Biochemist: The target is an HTH dtxR-type domain-containing protein from Eubacteriales, possibly just one domain of it, and the binder is a nanobody.

Target sequence: MELGKSKEDYLKAILILQKKIGNVHSVNVAEYMSVSKASVSVAVKQLRNKGYLVVDESGNLCFSQKGQKLASQVYERYDFLTKLFCQFGVPVEIARKDACLLEHDISNESFERLKCVFA

Starting nanobody, numbered sequentially along its chain: QVKLQESGGGLVQPGGSLRLSCASSVPLSRFLYMGWYRQAPGKQRELVAGISLNGITSYADSVKGRFTISRDDAKNTVFLQMNSLTTEDTAVYYCNAADLEDPSIYEYWGQGTQVTVSS

Where is the site?

Structural biologist: It is mostly helical, taking in the target's K19 and K20 and the stretch from Y75 to R96, which includes a loop at G89, V90 and P91. The nanobody's CDR3 lies against the helices, while CDR1, CDR2 and some framework residues gather around that loop. All structures and binding effects here are computed rather than measured, so they may be mistaken.

Biochemist: The first mutant is L32I+S58Y+A98I+D102E. What do those binder residues touch, and how does it fare?

Structural biologist: L32 in CDR1 rests on the target's K83 and C86, and S58 in CDR2 on P91. In CDR3, A98 meets V92, and D102 sits near the like-charged D79. The modelled interface improves, making this the baseline. I32 now contacts C86 and Q87, Y58 and I98 keep their predecessors' partners, and E102 forms a salt bridge with K19 and a hydrogen bond to Y75. Glutamate's extra reach and the larger nonpolar surfaces may both help, but no single mutation can take the credit.

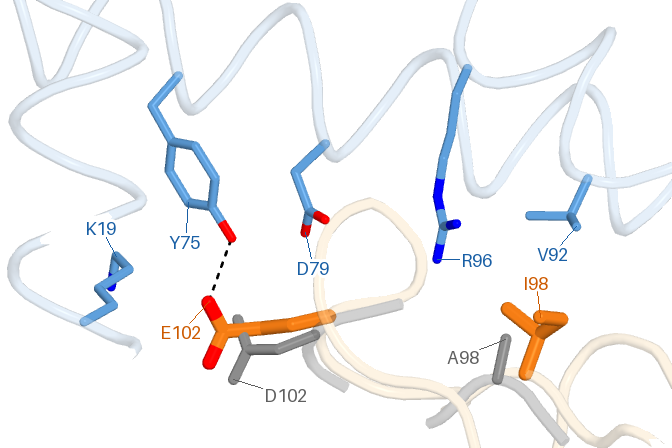
D102E and A98I near target K19, Y75, D79, V92 and R96, with old side chains gray, new ones orange and target residues blue. Here and below, any dashes link polar atoms that lie close in one sampled model; the text follows the consensus of the predictions, so the two can differ.

Biochemist: What about Y106F in CDR3?

Structural biologist: Y106 only grazes the target's K19 and R96. The modelled interface is essentially unchanged, so the baseline stays. Phenylalanine grazes the same residues, suggesting that the hydroxyl contributes little.

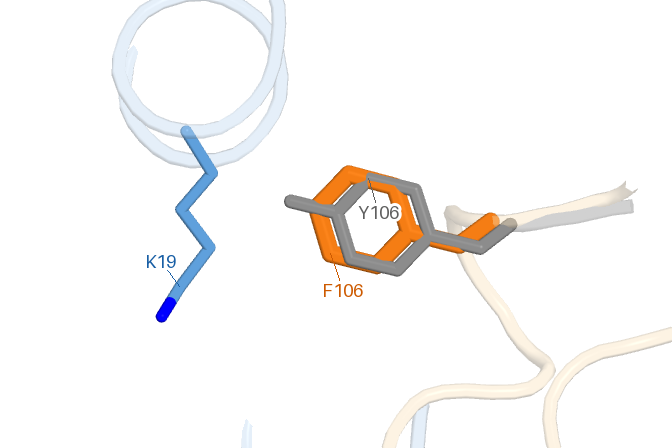
Y106F beside target K19.

Biochemist: And I32L+Y58S+E102R+E107D?

Structural biologist: I32 lies against C86 and Q87, and Y58 against P91. E102 bonds to K19 and Y75, while E107 in CDR3 pairs with R96. This mutant is predicted to impair binding severely, and no reliable binding arrangement emerges. Arginine would face K19 with a like charge, and aspartate might fall short of R96, though the causes cannot be separated.

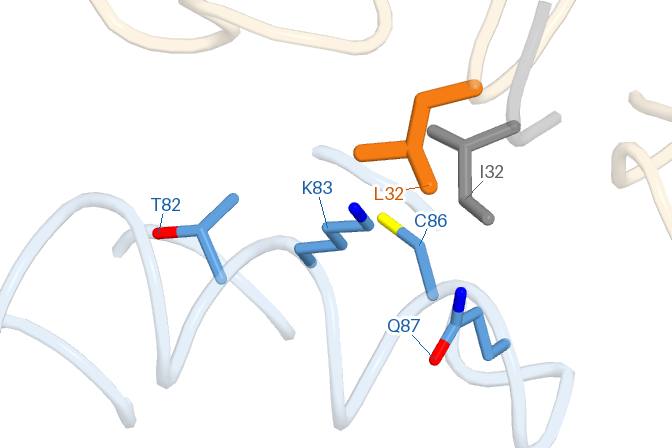
I32L with target T82, K83, C86 and Q87.

Biochemist: How does I105W do?

Structural biologist: I105 in CDR3 nestles among the target's I16, K19, K20 and Y75. With tryptophan, the modelled interface deteriorates sharply, and the nanobody has no dependable placement. The indole is probably too bulky for that space.

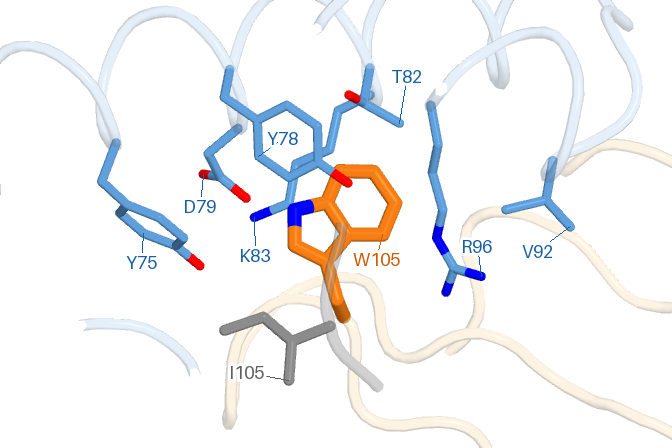
I105W with target Y75, Y78, D79, T82 and R96.

Biochemist: Next is Y58V.

Structural biologist: The tyrosine leans on the target's P91. Replacing it is predicted to impair binding. Valine merely brushes G89, and the binder's I56 loses its own contact with G89. Aromatic rings stack well against proline, and valine likely lacks the reach and flat face to substitute.

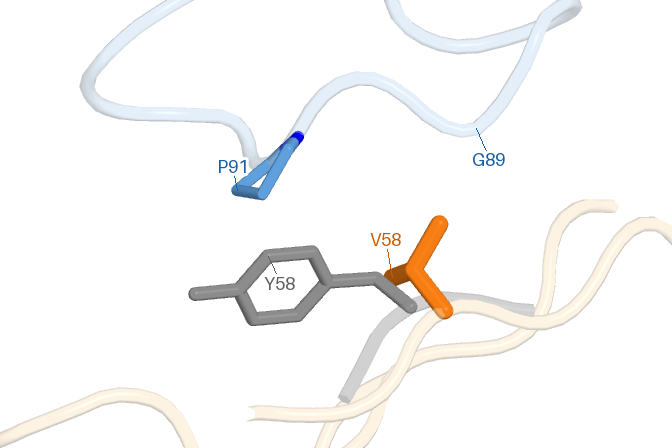
Y58V near target G89 and P91.

Biochemist: What happens with P103R?

Structural biologist: P103 in CDR3 sits against T82 and K83, and its backbone hydrogen-bonds to R96. The modelled interface deteriorates badly, leaving no credible docked structure. Proline may hold the loop in shape, and arginine would also put a long, positive side chain near K83.

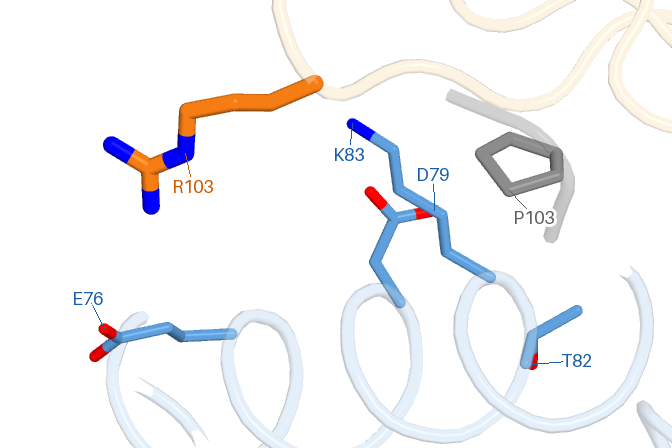
P103R laid onto the earlier design's pose, near target E76, D79, T82 and K83.

Biochemist: And I105V?

Structural biologist: That is the isoleucine surrounded by I16, K19, K20 and Y75. Valine is predicted to improve binding and joins the baseline. It keeps all those partners, and the binder's Y106 now settles against K19. Taken with the tryptophan result, this suggests a tight space where a smaller branched side chain lets the loop seat better.

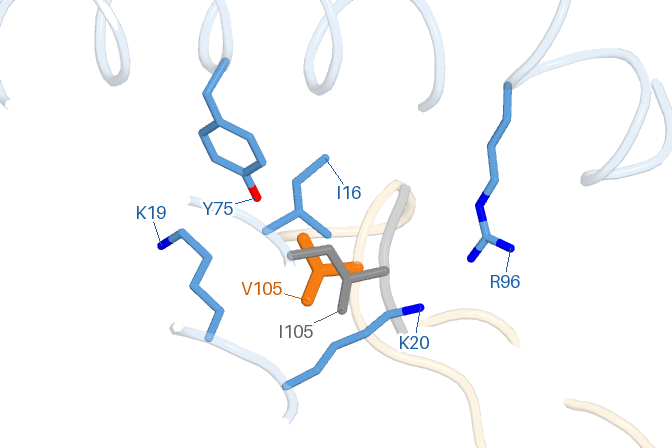
I105V among target I16, K19, K20, Y75 and R96.

Biochemist: What does S52K do in CDR2?

Structural biologist: S52 makes only glancing contact with the target's C86, Q87 and G89. Lysine is predicted to impair binding greatly, and the complex takes no trustworthy form. A lightly touching residue can still have little room, and I suspect lysine crowds the target there.

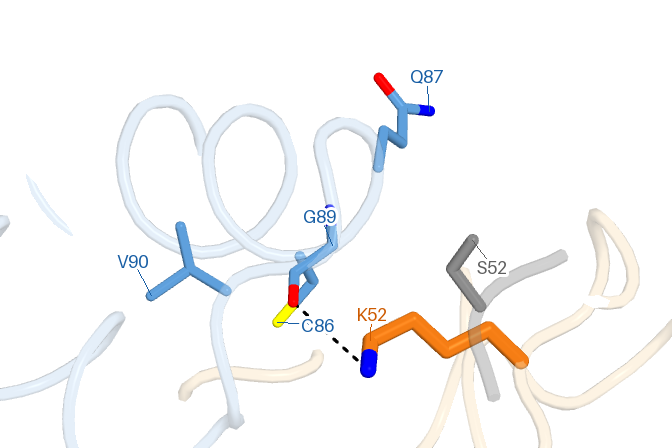
S52K near target C86, Q87, G89 and V90.

Biochemist: Now take S52T+Y58R+L100F+P103V.

Structural biologist: S52 skims C86, Q87 and G89, and Y58 covers P91. L100 in CDR3 hardly reaches K83, while P103 engages T82, K83 and R96. The modelled interface deteriorates severely, with no convincing placement. Losing both the tyrosine ring and the proline is a plausible cause, but the other mutations may contribute.

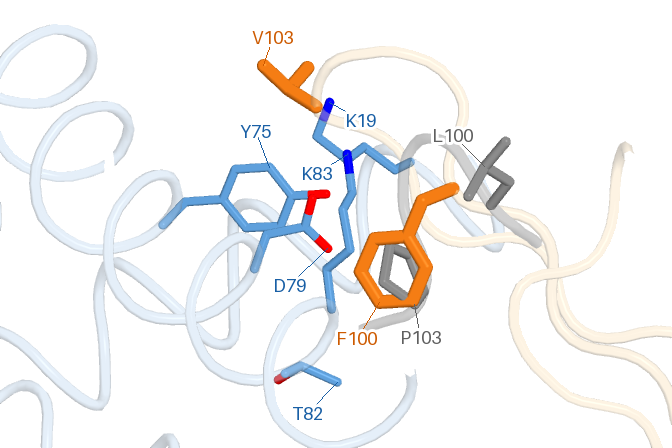
P103V and L100F laid onto the earlier design's pose, near target K19, Y75, D79, T82 and K83.

Biochemist: How about I32V+S52E+Y106S+E107Q?

Structural biologist: I32 contacts C86 and Q87, with S52 close by. Y106 rests on K19, and E107 pairs with R96. Together the mutations are predicted to impair binding heavily, and the nanobody's position becomes uncertain. Glutamine cannot form the salt bridge, serine removes the ring beside K19, and glutamate may crowd position 52. Any of these could matter.

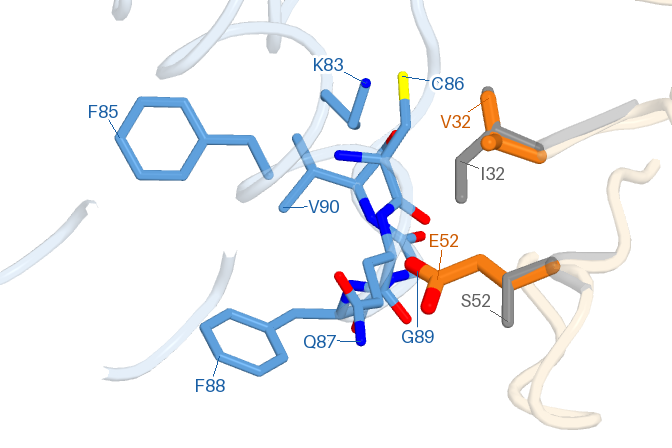
I32V and S52E laid onto the earlier design's pose, near target K83, C86, Q87, F88 and G89.

Biochemist: What of I32L+Y33V+E102A+P103V?

Structural biologist: In CDR1, I32 meets C86 and Q87, and Y33 spreads over G89, V90 and P91. E102 bonds to K19 and Y75, and P103 to R96 while resting on T82 and K83. The modelled interface deteriorates markedly, and the nanobody shifts. L32 contacts K83 and Q87, V33 only brushes C86 and Q87, A102 scarcely reaches Y75, and V103 moves over to I16 and K20. CDR2 makes new contacts with Q87 and F88, but framework L47 leaves P91. Removing anchors from both sides of the site probably lets the binder slide.

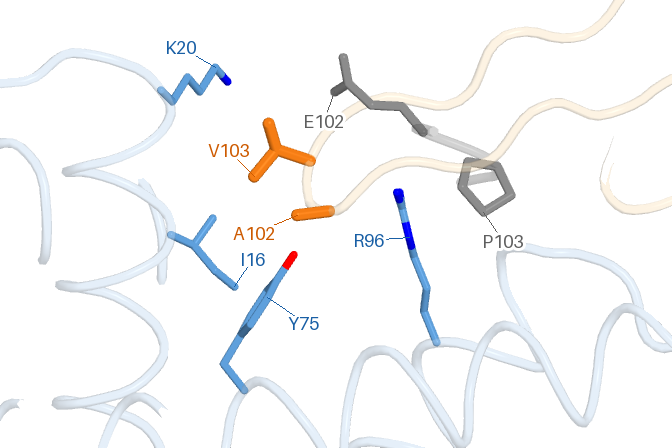
P103V and E102A near target I16, K20, Y75 and R96, with the old binder laid onto the new pose.

Biochemist: What does the charge reversal E101K do?

Structural biologist: E101 in CDR3 is in marginal contact with the target's D79 and K83. Predicted binding stays about level, and the baseline keeps glutamate. Lysine just grazes D79, so this side chain seems too peripheral for its charge to matter much.

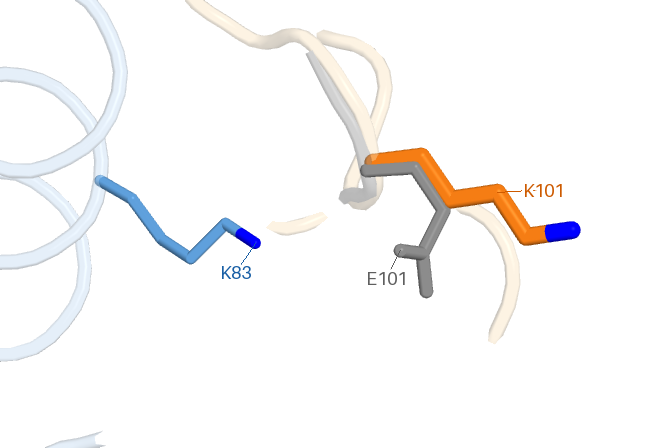
E101K beside target K83.

Biochemist: And I32L+I98A+E101R+E102N?

Structural biologist: I32 touches C86 and Q87, I98 touches V92, E101 skirts D79 and K83, and E102 bonds to K19 and Y75. The modelled interface deteriorates substantially. L32 returns to K83 and C86, A98 still meets V92, and R101's backbone hydrogen-bonds to K83. N102 keeps the bond to Y75 but has no salt bridge to K19, and the binder's S104 loses its backbone bond and packing with D79. The missing charge pair and thinner cover over V92 are plausible causes, though neither is isolated.

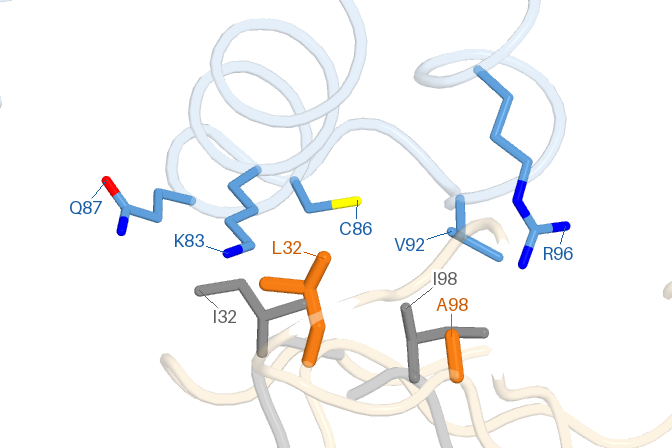
I32L and I98A with target K83, C86, Q87, V92 and R96.

Biochemist: How does S52L fare?

Structural biologist: Again, the serine lightly touches C86, Q87 and G89. Leucine is predicted to impair binding drastically, with no well-defined complex. Since a charged and a nonpolar replacement each have this effect alone, size looks like the problem, although serine's hydroxyl could also matter.

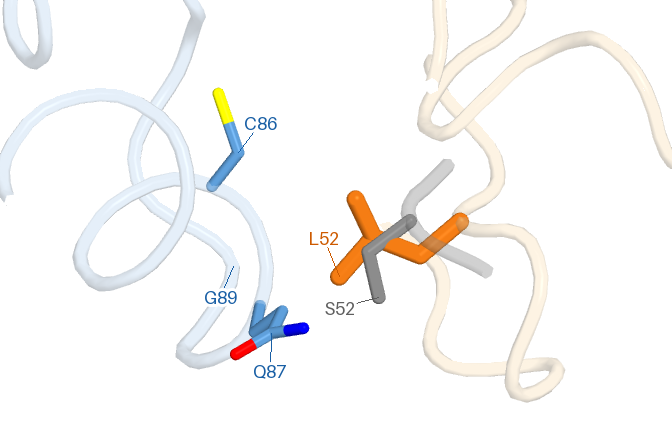
S52L near target C86, Q87 and G89.

Biochemist: Then there is Y33F+S52A+S104V+Y106I.

Structural biologist: Y33 covers G89 through P91, S52 sits near C86, Q87 and G89, and Y106 lies on K19. S104 in CDR3 contacts Y78, D79 and T82, hydrogen-bonding to D79 through both backbone and side chain. The modelled interface deteriorates steeply, and no placement is reliable. Every mutation removes a hydroxyl, and position 106 also loses its ring, but the contacts do not reveal which loss matters.

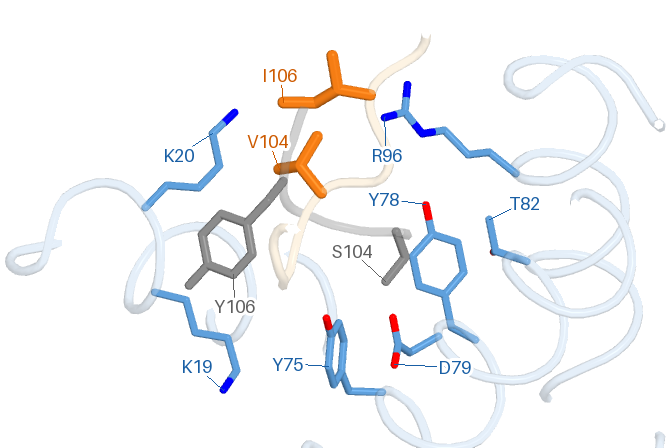
S104V and Y106I with target K19, K20, Y75, Y78, D79, T82 and R96.

Biochemist: What about Y106N alone?

Structural biologist: The tyrosine lies along the target's K19. Asparagine is predicted to impair binding. It makes no lasting target contact, and P103 loses T82, although L100 gains K83 and S104 bonds to Y75. Since phenylalanine is tolerated in an earlier baseline, the ring seems to be the useful part, perhaps supporting the loop as well as touching lysine.

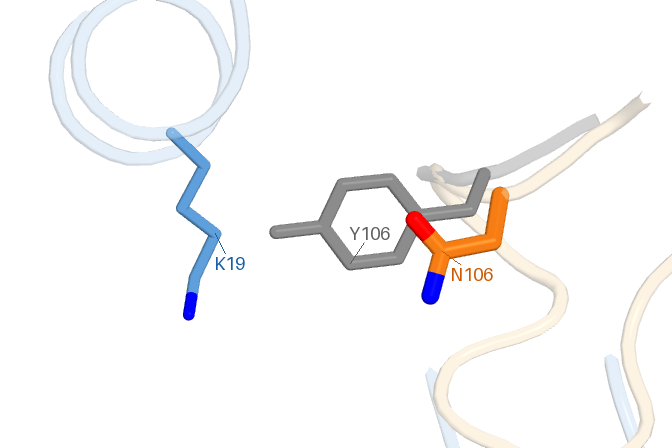
Y106N beside target K19.

Biochemist: And S104L?

Structural biologist: The serine sits against Y78, D79 and T82, with hydrogen bonds to D79. With leucine, the modelled interface improves, and the mutation enters the baseline. L104 gives up those bonds but contacts Y75, Y78, D79, T82 and R96. The binder's I32 and E101 engage K83, while V105 loses I16 and Y75, Y106 loses K19, and E102 comes near the like-charged D79. Filling this partly aromatic hollow apparently outweighs the costs.

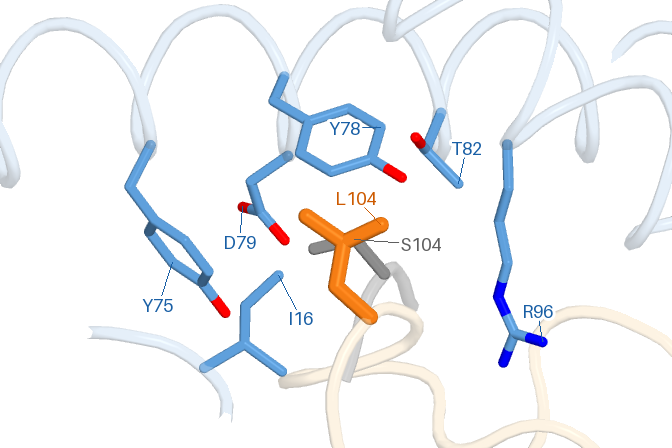
S104L among target I16, Y75, Y78, D79, T82 and R96.

Biochemist: Which design is best overall?

Structural biologist: The one carrying L32I+S58Y+A98I+D102E+S104L+I105V. Its interface is confidently modelled, and it is predicted to improve binding greatly over the start.

Final sequence: QVKLQESGGGLVQPGGSLRLSCASSVPLSRFIYMGWYRQAPGKQRELVAGISLNGITYYADSVKGRFTISRDDAKNTVFLQMNSLTTEDTAVYYCNAIDLEEPLVYEYWGQGTQVTVSS

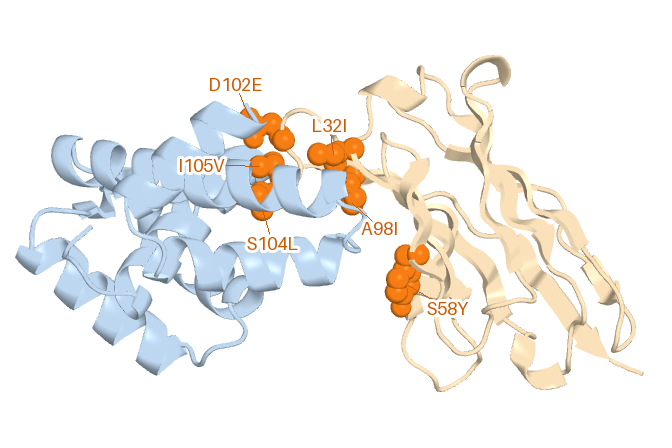
The whole final complex, with the target pale blue, the binder pale orange and side chains that differ from the start as orange spheres.

Biochemist: So what does this target want from a binder?

Structural biologist: Against the helices, the predictions favor a closely fitted CDR3: proline at 103 by T82 and K83, leucine at 104 between Y75, Y78 and R96, a compact valine at 105 by K19 and K20, and an aromatic ring at 106. Glutamates at 102 and 107 pair with the target's K19 and R96, though their value is only inferred from combined mutations.

Around the target's loop, the predictions favor tyrosine at 58 against P91 and keeping serine at 52. Y33, L47 and I56 add packing there, N54 bonds to the backbone of Q87, and isoleucines at 32 and 98 cover C86 and V92, but none of these is tested alone. Position 101 appears to tolerate either charge. The changes to avoid are bulk at 52 or 105, arginine in place of P103, and loss of the ring at 58 or 106.